Biochemist: The target is a DUF433 domain-containing protein from Nostocales: MTFSDKLIKMPINWREHVVSSSDILRGKPRIQGTRIPVSLILGYLATGKTHDQILQEFPDLQQDQILACLDYARDLANFETVAS

The starting design is a 94-residue minibinder: LVNVRSLSEAQRADVRFRLELWFGVVIENRDDLETMKFMFKMVLGKIERYGLIFSDPKADKYKNEAMRAYNANDAEGLYDALMKFKDAQIADLQ

Computed backbone of the complex, before any changes:
Amino acid sequence: MTFSDKLIKMPINWREHVVSSSDILRGKPRIQGTRIPVSLILGYLATGKTHDQILQEFPDLQQDQILACLDYARDLANFETVAS
Amino acid sequence: LVNVRSLSEAQRADVRFRLELWFGVVIENRDDLETMKFMFKMVLGKIERYGLIFSDPKADKYKNEAMRAYNANDAEGLYDALMKFKDAQIADLQ
Repeated sequence: MTFSDKLIKMPINWREHVVSSSDILRGKPRIQGTRIPVSLILGYLATGKTHDQILQEFPDLQQDQILACLDYARDLANFETVAS
Repeated sequence: LVNVRSLSEAQRADVRFRLELWFGVVIENRDDLETMKFMFKMVLGKIERYGLIFSDPKADKYKNEAMRAYNANDAEGLYDALMKFKDAQIADLQ
């Protein structure tokens, strides 16, 4: 398997990695299986942390979960009144 | 191990910003004991992983207070102690 076969693919669908539950984090989006809010990961990215630095800080996370946080933010930034 | 007062200004600002992110989750979930316990354990793990030493004795005082509230399942006590723990750490990073 070559390196090109391992390329991070677009699109990542956040719906496969991010969940909301009314009884956890007051319904705010979180990484599935954790109590880590999407906003926490986005905060790291906003300070210029690389994906590798985040993975070192959160050893139980995977690259696709960081990408899912970004896809969630992209989807939210493209919000339309009739769909989500 | 790194005493936080020996960090550069840019490094201290980065630690302050991350502390605000971590404790922001606590603030937004003050009635959720399990989330606050999760965040406390995560913060302690990150401080240890980064090898950070806070020289302000209030940081240890409020960390121990938070640990007592954690062990007692005291949500109100845990919130109050965590806010003081945050503030002591931020002050040491000024």

Where do they meet?

Structural biologist: Binder helix 1 lies against the target's Pro37, Leu40, Tyr44 and Thr47. The following loop reaches target Leu25 and Arg35, and helix 2 runs past target Ile36, Glu57 and Phe58. All structures and outcomes here are computed predictions, not measurements. Each trial is compared with the baseline, the best design so far.

Biochemist: Does the V25F variant bind less or more avidly than the starting design?

Structural biologist: Less avidly, by prediction. Binder Val25 rests on target Pro37, and with phenylalanine no reliable pose emerges. The ring may be too bulky there.

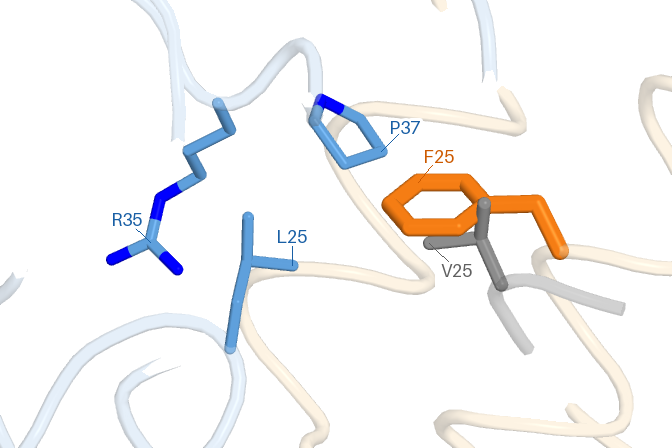
V25F, with the old side chain gray, the new one orange, and target Leu25, Arg35 and Pro37 blue. Dashes in these pictures mark polar contacts in a single prediction; the text counts only contacts that most of the models share.

Biochemist: Does D14Y push affinity up or down?

Structural biologist: Neither direction, the predictions suggest. Binder Asp14 forms a salt bridge with target Lys49. Tyrosine instead lies against Lys49 and hydrogen-bonds to target Glu57, while some packing elsewhere is lost. The trade seems even, and Asp14 stays.

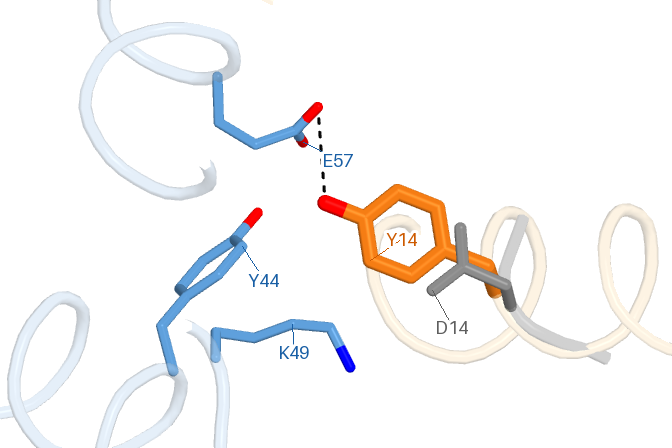
D14Y near target Tyr44, Lys49 and Glu57, with the old binder laid onto the new pose.

Biochemist: Does D31Q+M42W do anything to binding at all?

Structural biologist: Not really, it's predicted to be neutral. Binder position 31 has no steady contact either way, and Trp42 leans on target Phe58 as methionine does. The larger hydrophobic side chain appears tolerated, without evident benefit.

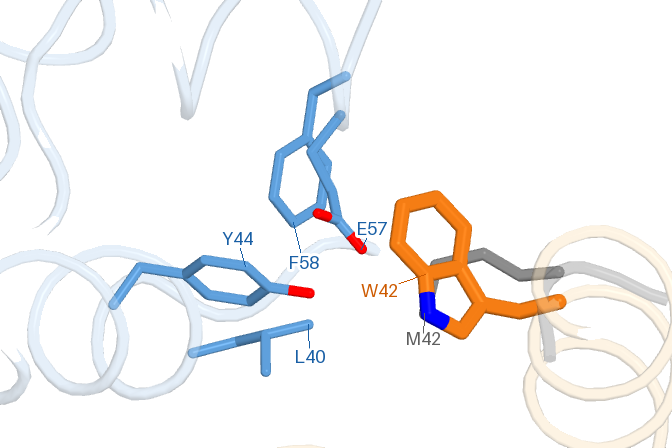
M42W with target Leu40, Tyr44, Glu57 and Phe58.

Biochemist: Would E28D bind any differently from the baseline?

Structural biologist: Essentially no differently, as modelled. The shorter aspartate keeps the backbone hydrogen bond to target Arg26 but loses the salt bridge to target Lys28, so that bridge looks dispensable.

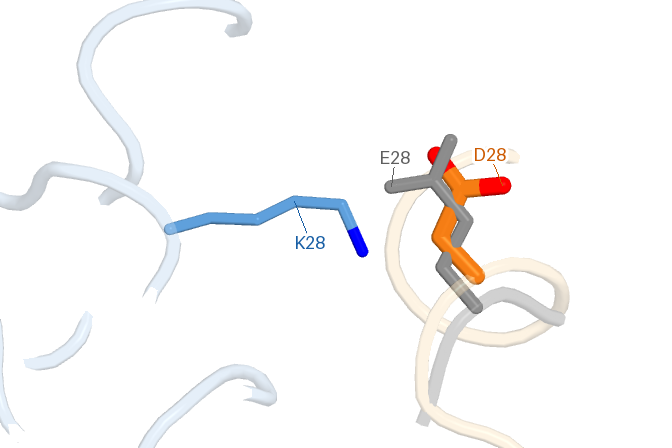
E28D beside target Lys28.

Biochemist: What would you expect F17H+E34W to do to binding strength?

Structural biologist: I'd expect it to weaken binding. Binder Phe17 sits against target Thr47, while binder Glu34 only grazes target Arg35. The variant cannot be placed with confidence, and either the more polar ring at 17 or the bulk at 34 could be responsible.

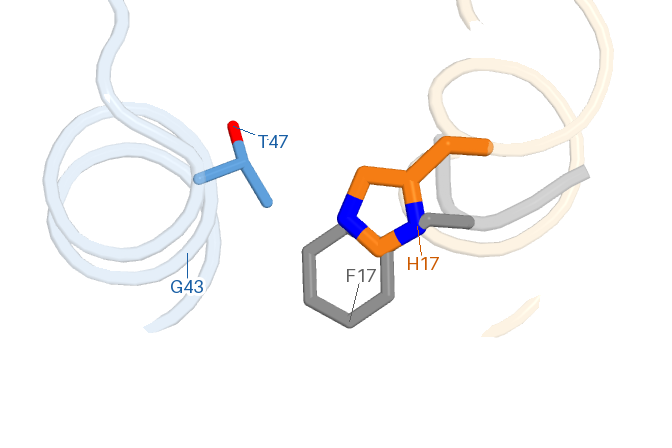
F17H with target Gly43 and Thr47.

Biochemist: Does L21M+N29Y+K46L bind more tightly or more loosely?

Structural biologist: Neither; it's predicted to bind about as well. Binder Met21 covers target Leu40, Gly43 and Tyr44 just as leucine does. Binder Tyr29 keeps target Leu25 and adds Arg26 and Lys28, but leucine at 46 gives up lysine's contacts with target Glu57 and Phe58. Gains and losses may cancel.

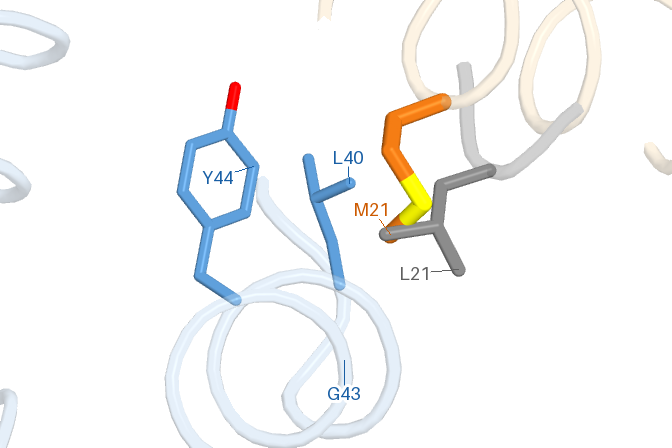
L21M with target Leu40, Gly43 and Tyr44.

Biochemist: Is the F38S variant a less or more avid binder?

Structural biologist: About equally avid, by prediction. Binder Phe38 lies on target Arg35 and Ile36, whereas serine hardly reaches Arg35. The contacts don't explain why losing the ring costs so little.

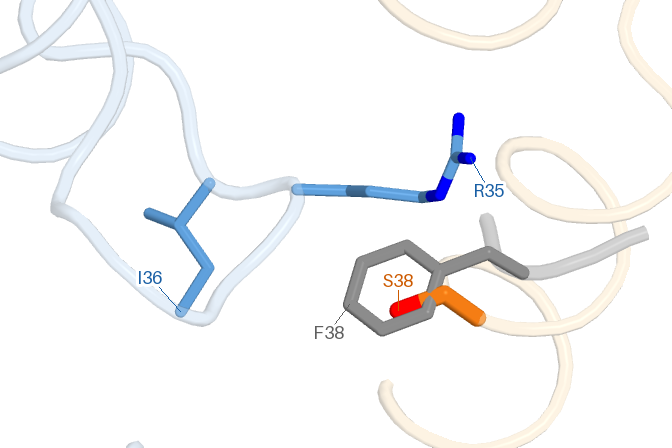
F38S with target Arg35 and Ile36.

Biochemist: Does M36N move affinity up or down?

Structural biologist: Neither way, as computed. Neither methionine nor asparagine makes steady contact with the target from this helix 2 position, which probably accounts for it.

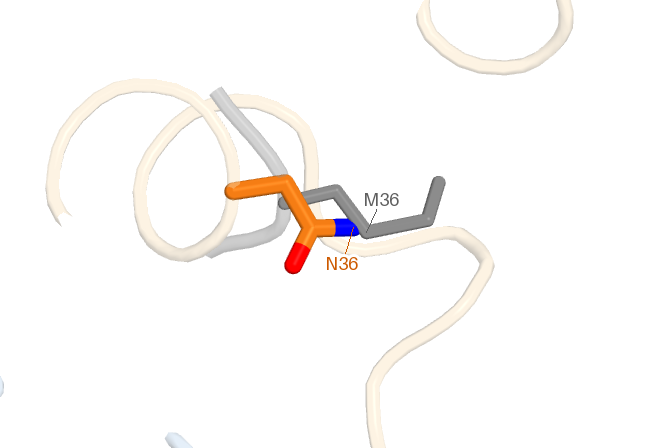
M36N, with no target residue close enough to draw.

Biochemist: Does E28W affect binding at all?

Structural biologist: Yes, it's predicted to weaken it. Binder Glu28 contacts target Arg26 and Lys28, while the tryptophan variant finds no convincing pose. Since aspartate drops the salt bridge harmlessly, the likelier problem is bulk, or losing the negative charge beside a basic loop.

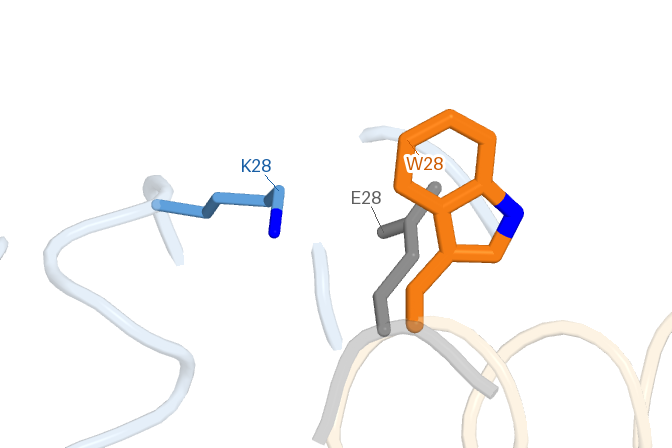
E28W beside target Lys28.

Biochemist: Would R18F+W22V+T35R bind any differently?

Structural biologist: Yes, far more weakly in the prediction, with no dependable pose. In the baseline, binder Arg18 pairs with target Glu57, and binder Trp22 and Thr35 hydrogen-bond to target Tyr44 and Arg35, respectively. The changes remove those groups and may put arginine against arginine, but I can't apportion the blame.

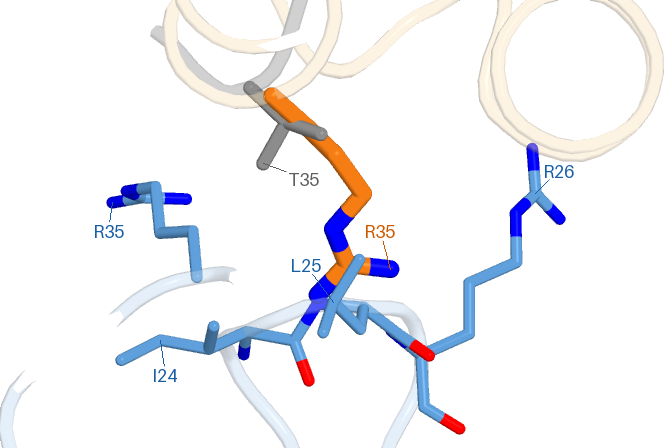
T35R near target Ile24, Leu25, Arg26 and Arg35, with the variant laid onto the earlier design's pose.

Biochemist: What would you expect from R18H, if anything?

Structural biologist: Much stronger predicted binding. Binder Arg18 bridges to target Glu57 but also sits near the positive target Lys49. Histidine packs against target Tyr44 and Glu57 and hydrogen-bonds to Tyr44, which binder Phe17 now touches too. A compact, mostly neutral ring plausibly relieves the repulsion while suiting the tyrosine's hydroxyl. This replaces the starting design as the baseline.

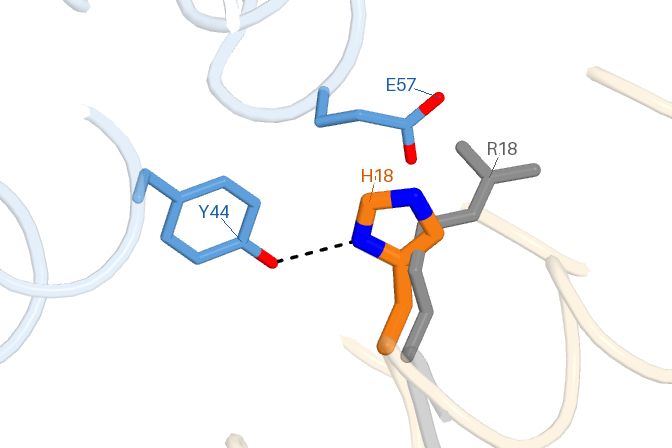
R18H with target Tyr44 and Glu57, the old binder laid onto the new pose.

Biochemist: Does N29D+D32T bind more tightly or more loosely than that baseline?

Structural biologist: Far more loosely, as modelled. In the binder's loop, Asn29 touches target Leu25 and Asp32 forms a salt bridge with target Arg35. The variant has no trustworthy pose. Losing the bridge or putting a charge beside leucine could each hurt.

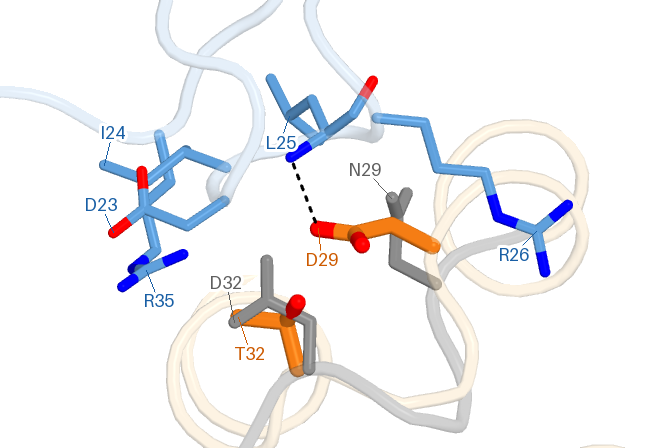
N29D+D32T with target Asp23, Ile24, Leu25, Arg26 and Arg35.

Biochemist: Does Y50R bind less or more avidly?

Structural biologist: About equally, by prediction. Binder Tyr50 hydrogen-bonds to target Gln56 and Glu57, and arginine makes no lasting contact here. Those bonds apparently add little, and the baseline stands.

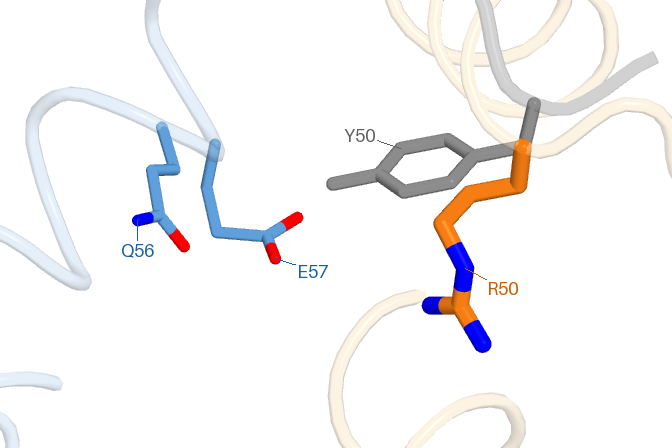
Y50R with target Gln56 and Glu57.

Biochemist: Which way does L21F push affinity?

Structural biologist: Sharply down, as computed. Binder Leu21 touches target Leu40 and Tyr44, but phenylalanine retains only Leu40. The rigid ring probably fits this central spot poorly.

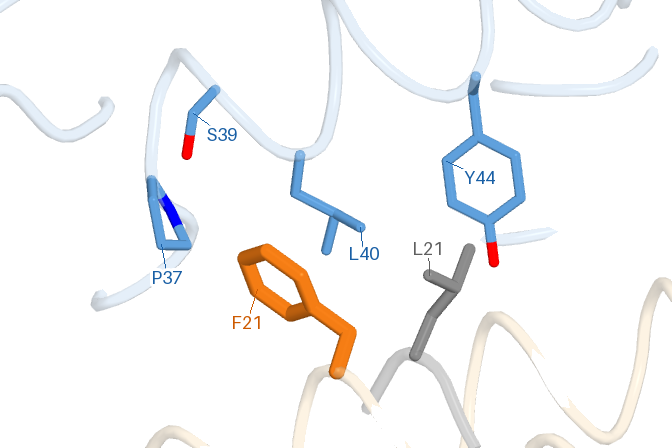
L21F with target Pro37, Ser39, Leu40 and Tyr44.

Biochemist: Does V25I+N29L+M42E do anything to binding?

Structural biologist: Yes, it's predicted to weaken it greatly. Binder Ile25 keeps target Pro37 and adds Leu40, and binder Leu29 keeps target Leu25 and adds Arg26. Glutamate at 42, however, loses methionine's packing against target Phe58. A charge at that hydrophobic contact is a plausible cause, though it isn't tested alone.

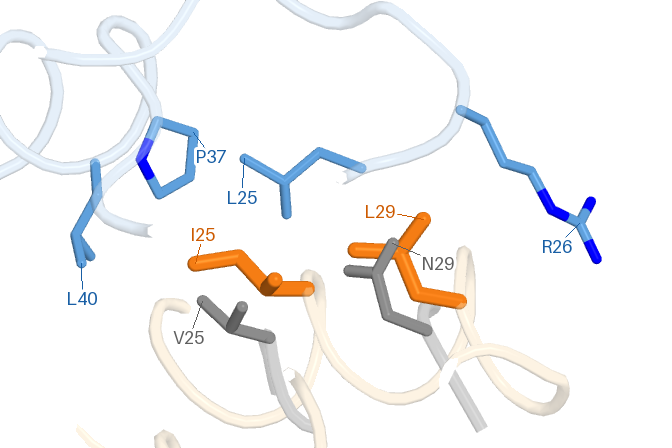
V25I+N29L with target Leu25, Arg26, Pro37 and Leu40.

Biochemist: Would L21Q+F38Y+Y50R bind any differently from the baseline?

Structural biologist: Yes, more strongly, by prediction. Binder Tyr38 keeps the ring's contacts with target Thr34, Arg35 and Ile36 and adds a hydrogen bond to target Asp60. Binder Gln21 holds target Tyr44 but leaves Leu40, and binder Arg50 again drops the bonds to target Gln56 and Glu57. The new hydroxyl is a tempting explanation, but nothing isolates it. All three changes join R18H in the baseline.

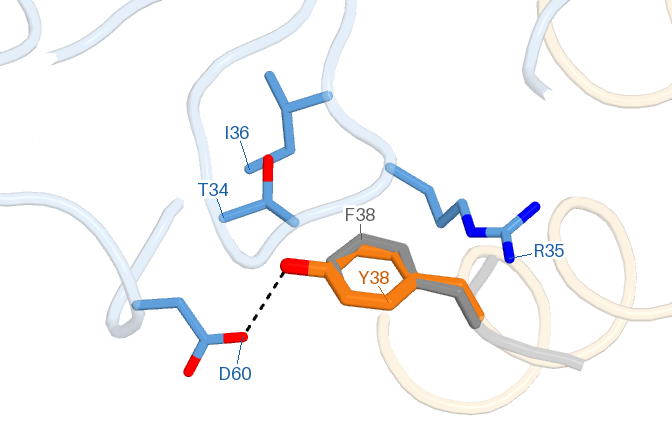
F38Y with target Thr34, Arg35, Ile36 and Asp60.

Biochemist: What would you expect F17Y+H18I+M42Y to do?

Structural biologist: I'd expect much weaker binding. In the baseline, binder Phe17 lies against target Tyr44, Thr47 and Lys49, His18 bonds to target Tyr44, and Met42 meets target Phe58. The variant has no reliable placement. Isoleucine cannot make histidine's hydrogen bond, though either new tyrosine might also interfere.

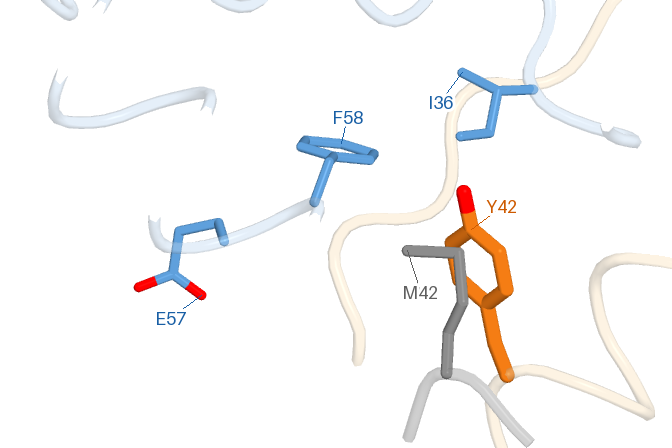
M42Y near target Ile36, Glu57 and Phe58, with the variant laid onto the earlier design's pose.

Biochemist: Does M39F+K46M bind more tightly or more loosely?

Structural biologist: More tightly, as modelled. Binder Met39 only brushes target Arg35, whereas phenylalanine reaches across target Arg35, Ile36 and Leu40. Methionine at 46 gives up lysine's salt bridge to target Glu57, but binder Arg49 and Arg50 now pair with that glutamate. Fuller packing, rearranged charges or both may help, and both changes are kept.

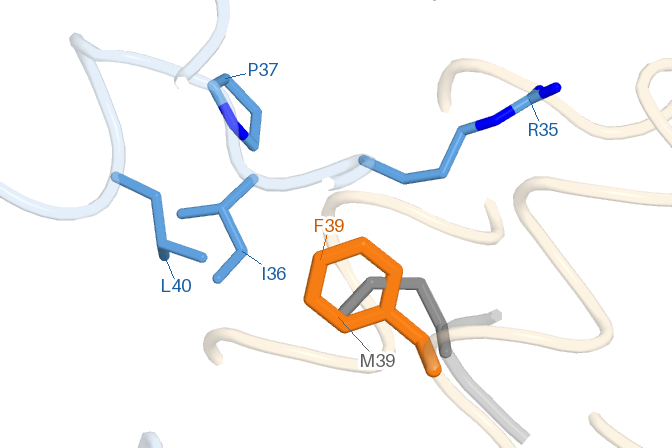
M39F with target Arg35, Ile36, Pro37 and Leu40.

Biochemist: Which design is best overall?

Structural biologist: The one carrying R18H+L21Q+F38Y+M39F+K46M+Y50R. Its interface is confidently modelled, and it is predicted to bind far better than the start: LVNVRSLSEAQRADVRFHLEQWFGVVIENRDDLETMKYFFKMVLGMIERRGLIFSDPKADKYKNEAMRAYNANDAEGLYDALMKFKDAQIADLQ

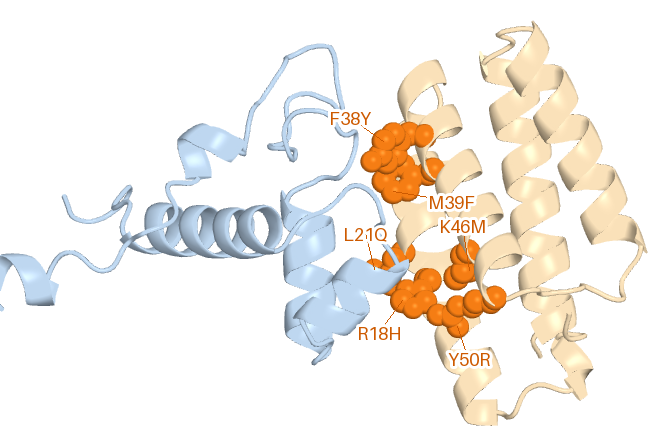
The final complex, with the target pale blue, the binder pale orange and side chains that differ from the start as orange spheres.

Biochemist: So what does this target want from a binder?

Structural biologist: The predictions favor a close fit around target Tyr44, supplied by binder Phe17, His18, Gln21 and Trp22. The clearest preference is at 18, for a compact hydrogen-bonding ring over arginine near target Lys49. Binder position 21 accommodates leucine and, alongside other changes, methionine or glutamine.

On helix 2, they favor aromatic residues at 38 and 39 against target Arg35 and Ile36, with a hydroxyl reaching target Asp60, and a hydrophobic residue at 42 against target Phe58, although that evidence comes from combined changes. The best design also has acidic Asp32 facing target Arg35 and arginines at 49 and 50 facing target Glu57, while the salt bridges from binder positions 14 and 28 seem replaceable.

The predictions argue against phenylalanine at binder positions 21 and 25 and tryptophan at 28. Less certainly, they disfavor a negative charge at 42 and stripping the polar contacts from 18, 22, 32 and 35.